# Design review: a minibinder against a Flavobacteriales dehydratase

The target is (3R)-hydroxymyristoyl-[acyl-carrier-protein] dehydratase from Flavobacteriales: MEIKEDLINIHHFLPHREPMLMADYILELTKEKVVTSFEIKEDNIFVHNDEFVEAGLIENLAQTCSSILGQSFFENPEADTKVIGFITNIKKIELFALPKTGDKIISKASLISQYENICTIFCETFNQGELLIRAEINLLFRK

The starting design is a 65-residue minibinder: SVDVFNEQMEKALEKYPNRSLQHAITLFEMLNRYESVAVFDKEQQERLDRIKEKVRKMIEEKLAQ

Computed backbone of the complex, before any changes:
Amino acid sequence: MEIKEDLINIHHFLPHREPMLMADYILELTKEKVVTSFEIKEDNIFVHNDEFVEAGLIENLAQTCSSILGQSFFENPEADTKVIGFITNIKKIELFALPKTGDKIISKASLISQYENICTIFCETFNQGELLIRAEINLLFRK
Amino acid sequence: SVDVFNEQMEKALEKYPNRSLQHAITLFEMLNRYESVAVFDKEQQERLDRIKEKVRKMIEEKLAQ
Repeated sequence: MEIKEDLINIHHFLPHREPMLMADYILELTKEKVVTSFEIKEDNIFVHNDEFVEAGLIENLAQTCSSILGQSFFENPEADTKVIGFITNIKKIELFALPKTGDKIISKASLISQYENICTIFCETFNQGELLIRAEINLLFRK
Repeated sequence: SVDVFNEQMEKALEKYPNRSLQHAITLFEMLNRYESVAVFDKEQQERLDRIKEKVRKMIEEKLAQ
């Protein structure tokens, strides 16, 4: 799976806006995978002593995972495909490191399984190849 | 840490006090999300509850418009 060179602004997939937006661009998008980028700016609400803290990383992962639900609208904006979904829980959270202001983090979310209206998604975030955090996120959606 | 999170949320509320309905909803979702994955002691939980109450009131005010 290759990263697309064309950048898609993630605000087209999410209702979040500044200062609550914790992802910038979609770099790769398929039915089962999404990759995002996010630049950590010094005025970000989750920056503490030059570090982007765990709560910010979790929010970045959550927004990355949620964009999987929005891709059907993006691909066919005229379809009546309003998907109502939310994250039901985040489990198996492992924090390895925190990034700093100026860093660009890459988050990858991959669909592991889907049964009816429940999706399990495996998520990881990297800083220049260094793993920062990983988790499994369950989404519940309905029409 | 949980104390840092509470401080960050309090500062965010001070800096952005009267944002849109969507801002308040996404903030409320974020508060609930971190609450579900972190461990708060009694004092920390009370502080978070006060933050959540402020956000809940913001949502109610925006819906009443």

The site combines target loops (P15 to M20, I45 to H48, V53 and I93), a helical stretch (E54, A55, I58, E59 and A62) and the strand residues I87 and I90. Much of it is nonpolar, with charged groups interspersed. In the starting design, binder helix 1 lies against target F46, H48 and A55, and the following loop reaches target P19. Binder helix 2 runs from target P15 and M20 across E59 to I93.

All structures and binding outcomes here are computer predictions, with nothing measured. Each variant is made from the current lead, initially the starting design, and compared with it.

## Q22->N and L27->D

With Q22->N and L27->D in helix 2, the variant ranks worse. Binder Q22 rests on target P15, while the shorter N22 finds no lasting partner. D27 still meets target M20, but putting a carboxylate against methionine is probably a poor trade for leucine. Binder Q8 also loses its hydrogen bond to the target F46 backbone, so the cost may be spread across both helices.

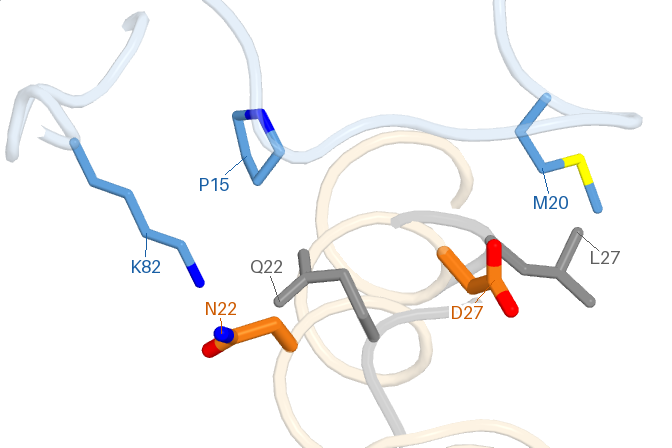
L27->D and Q22->N near target P15, M20 and K82, with old side chains in gray, new ones in orange and target residues in blue. Throughout, dashed lines are the polar contacts of just the one model drawn; a bond that most other predictions lack is treated as absent in the text.

## Q8->W and R33->L

Pairing Q8->W in helix 1 with R33->L in helix 2 has a strongly negative predicted effect. In the current lead, Q8 hydrogen-bonds to the target F46 backbone, and R33 forms a salt bridge with target E59 while lying along I58, A62 and I90. Leucine cannot supply that charge, and tryptophan may be too bulky. The variant cannot be placed reliably on the target, so its own contacts are unknown.

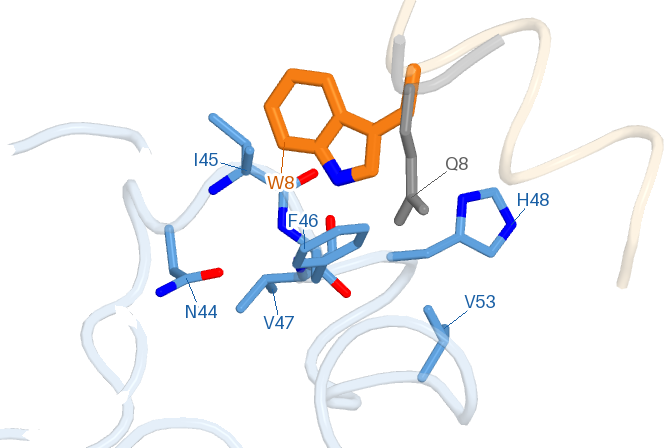
Q8->W, overlaid on the earlier pose, beside target F46, H48 and V53.

## V4->I and M30->I

V4->I in helix 1 and M30->I in helix 2 leave the ranking about the same. Binder I4 meets target H48 as valine does, and I30 keeps target M20 and E59 but loses F46. These nonpolar exchanges appear tolerated together, but neither is carried forward.

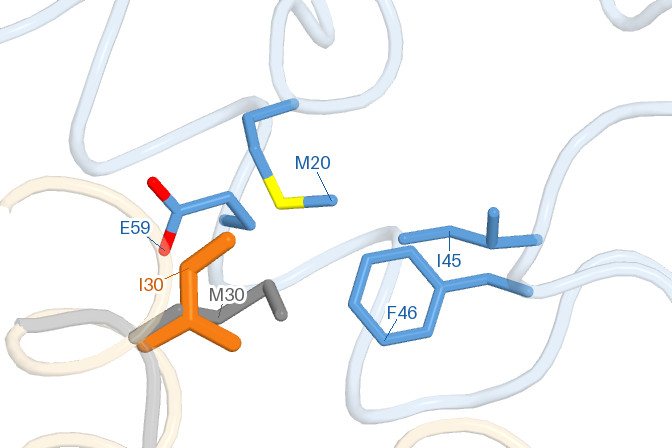
M30->I among target M20, I45, F46 and E59.

## Q8->L and A12->I

The helix 1 mutations Q8->L and A12->I are expected to help. L8 gives up glutamine's hydrogen bond but stays against target F46. Binder A12 only grazes target I45, whereas the larger I12 packs against it. A fuller nonpolar face seems to suit this hydrophobic loop, although the two contributions cannot be separated. Both mutations enter the current lead.

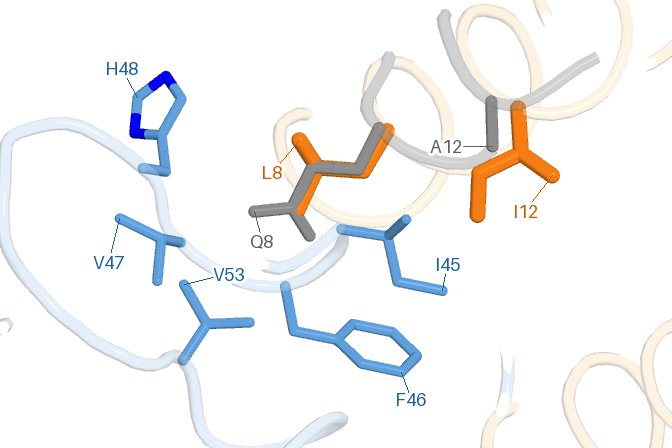
Q8->L and A12->I alongside target I45, F46, H48 and V53.

## M30->R and V37->M

The variant carrying M30->R and V37->M in helix 2 ranks far worse. In the current lead, M30 sits among target M20, F46 and E59, and V37 lightly brushes target I58 and I90. No dependable binding geometry emerges for the variant. Despite the nearby glutamate, arginine may be costly to bury between nonpolar residues, though M37 could also be responsible.

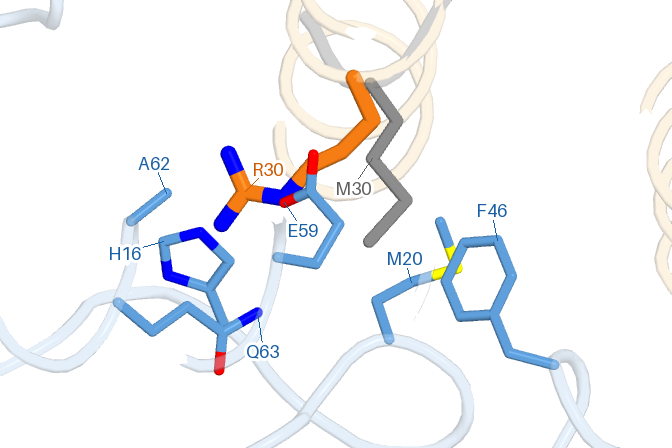
M30->R, overlaid on the earlier pose, with target M20, F46 and E59.

## L8->F and R33->D

L8->F in helix 1 and R33->D in helix 2 are expected to hurt badly. The modelled complex is too uncertain to read, leaving only the old contacts as a guide. Aspartate replaces the positive partner of target E59 with a like charge and probably repels it. That could mask any effect of phenylalanine beside target F46.

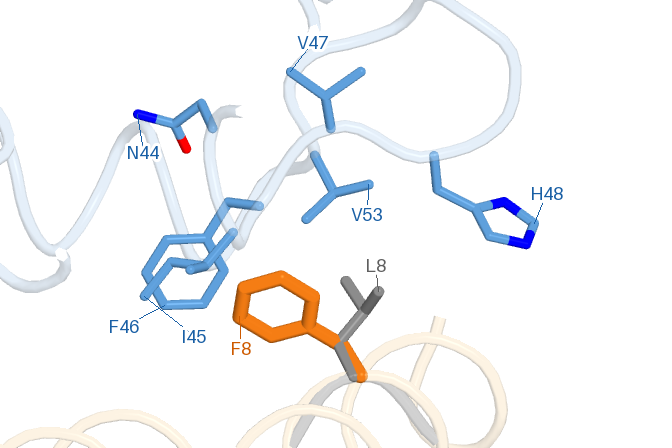
L8->F, superimposed on the earlier pose, near target F46, H48 and V53.

## F5->L and L27->I

For F5->L in helix 1 with L27->I in helix 2, the predicted effect is strongly negative. Binder F5 covers target A55 in the current lead and L27 meets target M20, but the variant has no trustworthy placement. Both mutations preserve nonpolar character, so shape may matter, although the contacts do not explain so large a loss.

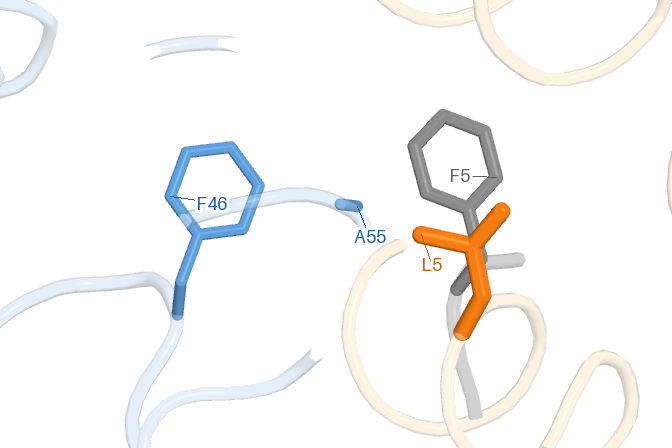
F5->L with target F46 and A55.

## M30->K and R33->Y

Combining M30->K and R33->Y in helix 2 gives a variant that ranks far worse. Its position on the target is unresolved. Lysine brings charge to where methionine meets target M20 and F46, and tyrosine cannot form the salt bridge to target E59. A positive charge one helical turn earlier apparently does not stand in for binder R33 in this pairing.

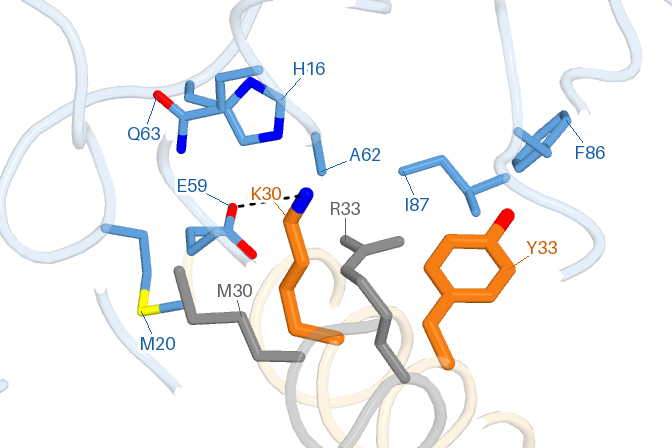
R33->Y and M30->K with target M20, E59, A62 and I87.

## Y16->V and Q22->Y

Y16->V in the loop and Q22->Y in helix 2 have a negative predicted effect. Binder Y22 extends glutamine's contact with target P15 to H16 and R17, and hydrogen-bonds to the backbone along that stretch. V16, however, loses tyrosine's contact with target P19. Aromatic rings pack well on proline, and that loss may outweigh the new bonds.

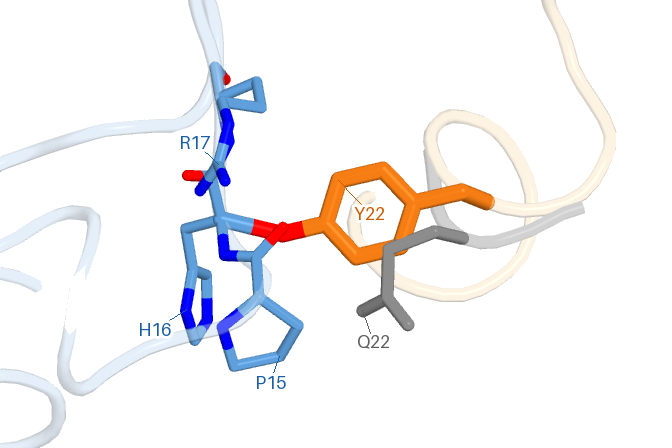
Q22->Y beside target P15, H16 and R17.

## L8->M and R33->Y

With L8->M in helix 1 and R33->Y in helix 2, the design ranks far worse. M8 keeps target F46 and adds V53, while Y33 lies on target I58 and I93 with no salt bridge to E59. The binder shifts: its I12 and Y16 gain target M20, its T26 and L27 lose that residue, and its Q22 leaves target P15. This suggests that R33 helps hold helix 2 in register.

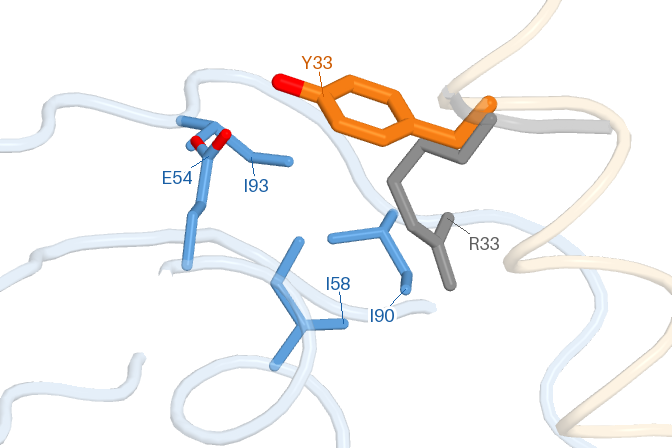
R33->Y, with the old binder overlaid on the new pose, near target I58, I90 and I93.

## Y16->S and Y34->Q

The loop mutation Y16->S and the helix 2 mutation Y34->Q are expected to hurt considerably. S16 no longer holds target P19, and Q34 only skims target A55 and I58, where tyrosine makes full contact. The smaller polar side chains probably leave bare the nonpolar surface that the rings cover.

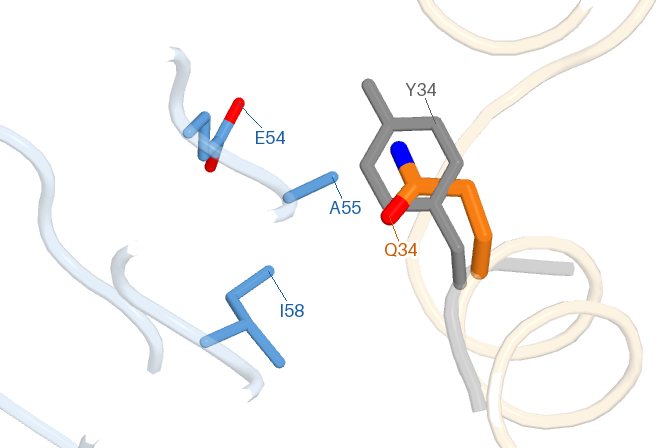
Y34->Q next to target E54, A55 and I58.

## H23->N and M30->I

With H23->N and M30->I in helix 2, the variant ranks better. Binder H23 lies on target P19 and M20; N23 keeps M20, and its amide hydrogen-bonds to the target E18 backbone. I30 retains target F46 and E59 but lets go of M20. Since M30->I makes little difference alongside V4->I, the new hydrogen bond is a plausible source of the gain, though no variant isolates it. Both mutations are carried forward.

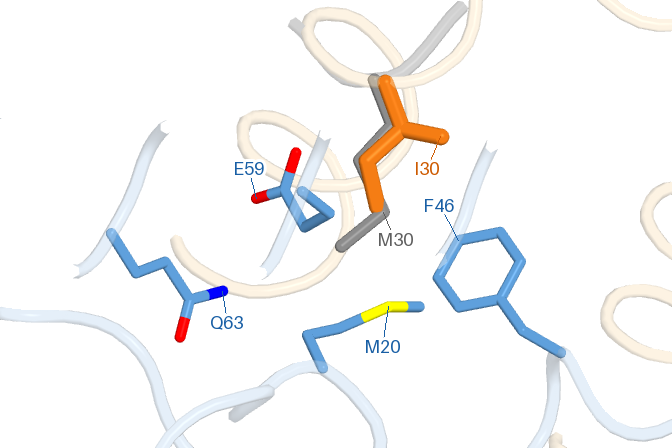
M30->I with target M20, F46, E59 and Q63.

## Q22->E and Y34->N

The predicted effect of Q22->E and Y34->N, both in helix 2, is negative. E22 keeps only a glancing contact with target P15, and N34 reaches target A55 but no longer I58. Thinner packing toward both ends of the helix's binding face is a likely cause.

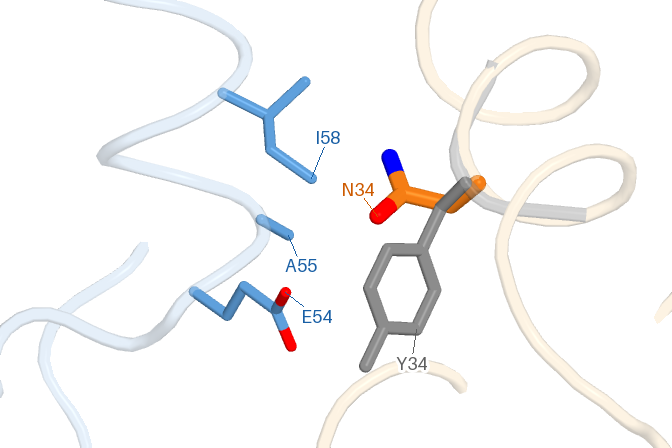
Y34->N beside target E54, A55 and I58.

## F5->E and T26->S

The variant with F5->E in helix 1 and T26->S in helix 2 ranks far worse. It settles into no credible arrangement on the target. Glutamate puts a charge where phenylalanine covers target A55, and serine lacks the methyl group of T26, which lies on target H16 and M20. Either could weaken the predicted binding.

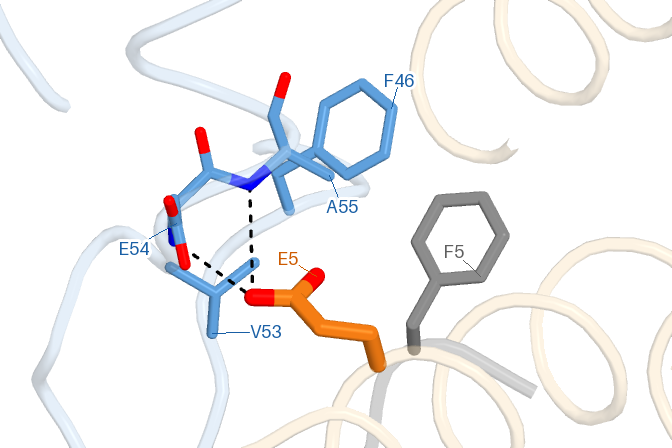
F5->E near target F46, V53, E54 and A55.

## R19->M and V37->I

R19->M in the loop and V37->I in helix 2 have a positive predicted effect. Binder R19 has no consistent target partner, and M19 only just reaches target M20. Where V37 meets target I93, I37 also engages I58 and I90, and binder Y34 gains a hydrogen bond to target E54. Better filling of the isoleucine patch is a reasonable explanation, though M19 may contribute. Both mutations join the current lead.

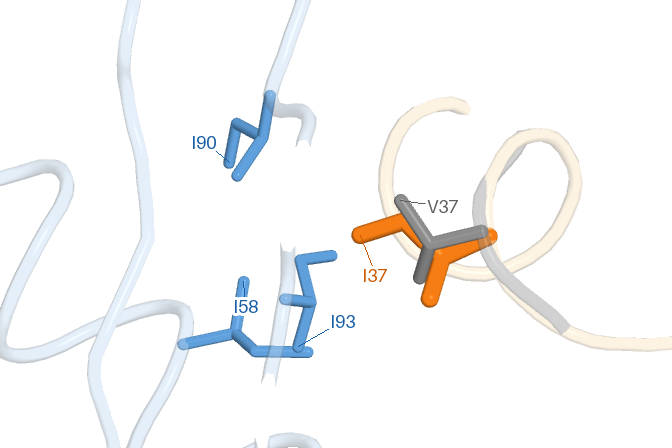
V37->I with target I58, I90 and I93.

## I12->K and Y34->H

I12->K in helix 1 with Y34->H in helix 2 is expected to hurt substantially. K12 keeps target I45 and adds P19 and M20, but these nonpolar side chains offer its charge no partner. H34 retains target A55 while losing I58 and the hydrogen bond to E54, and binder R33 leaves target A62. Both the misplaced charge and the reduced contact with the target helix may count against it.

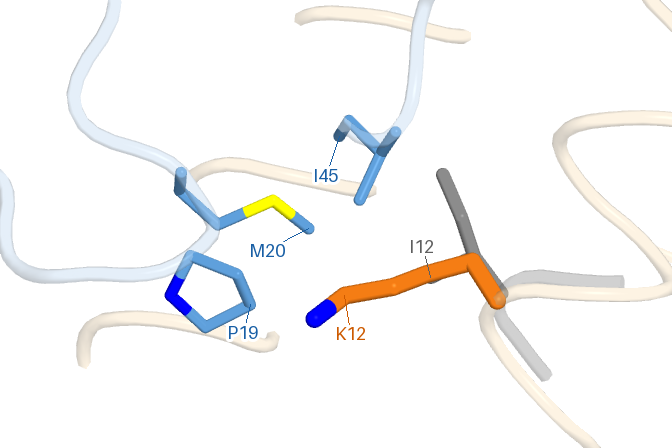
I12->K near target P19, M20 and I45.

## V4->A and Y16->I

Together, V4->A in helix 1 and Y16->I in the loop make the design rank far worse. A4 still touches target H48, but I16 loses target P19. Along helix 1, binder F5 leaves target A55 and binder L8 leaves target H48 and V53. New hydrogen bonds, from binder E7 to target H48 and from binder K11 to the target N44 backbone, apparently fail to offset the lost packing.

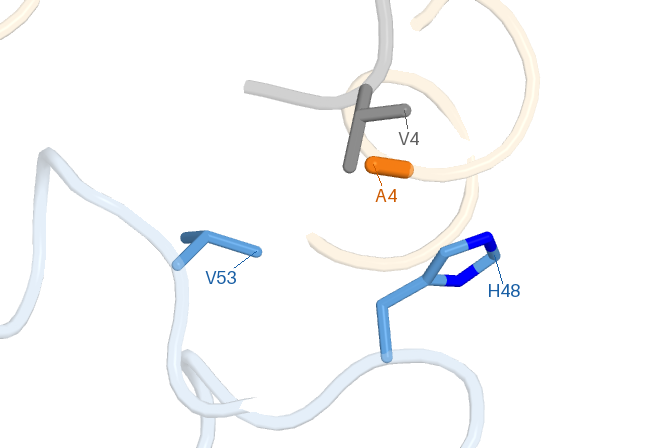
V4->A beside target H48 and V53.

## F5->Q and L8->A

The helix 1 pair F5->Q and L8->A has a strongly negative predicted effect. Q5 stays on target A55 and hydrogen-bonds to its backbone, while A8 keeps target H48 and V53 but loses F46. In helix 2, Q22 leaves target P15, R33 leaves target A62, and Y34 loses its bond to target E54. Removing nonpolar bulk from one helix seems to disturb the seating of the other.

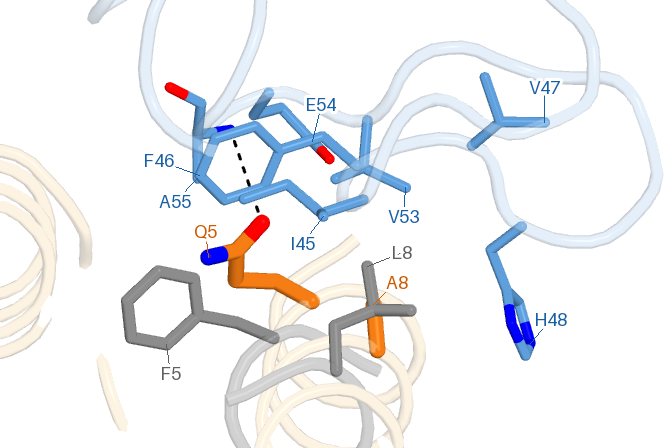
L8->A and F5->Q with target F46, H48, V53 and A55.

## The resulting design

The best design overall carries Q8->L, A12->I, R19->M, H23->N, M30->I and V37->I. It ranks far better than the starting design, and its interface is predicted with confidence.

Its sequence is: SVDVFNELMEKILEKYPNMSLQNAITLFEILNRYESIAVFDKEQQERLDRIKEKVRKMIEEKLAQ

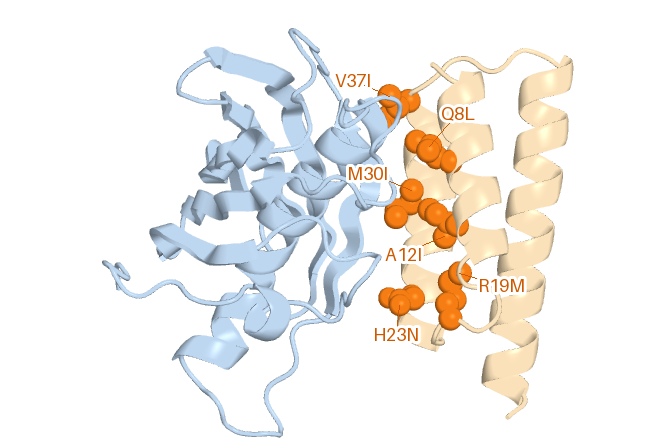
The whole final complex, with the target in pale blue, the binder in pale orange and side chains that differ from the start as orange spheres.

## What this target wants from a binder

Because every variant pairs two mutations, preferences at single positions are inferences. On binder helix 1, the predictions favor a nonpolar face: V4 on target H48, F5 over target A55, L8 and M9 against target F46, and I12 on target I45. In the loop, they favor the ring of Y16 on target P19.

On helix 2, they favor neutral polar residues first, with Q22 at target P15, N23 bonding to the target E18 backbone and T26 on target H16 and M20. Nonpolar side chains follow: L27 on target M20, and isoleucine or methionine at position 30 beside target F46. Binder R33 supplies the charge for target E59, Y34 covers target A55 and I58 while bonding to E54, and I37 fills the patch of target I58, I90 and I93.

The predictions argue against replacing binder F5, Y16, R33 or Y34, since every variant that does so ranks worse or far worse. They also disfavor charge at binder positions 5, 12, 27 and 30. Added hydrogen bonds accompany gains when the aromatic packing and the salt bridge stay in place, and they do not rescue the variants that give up those rings.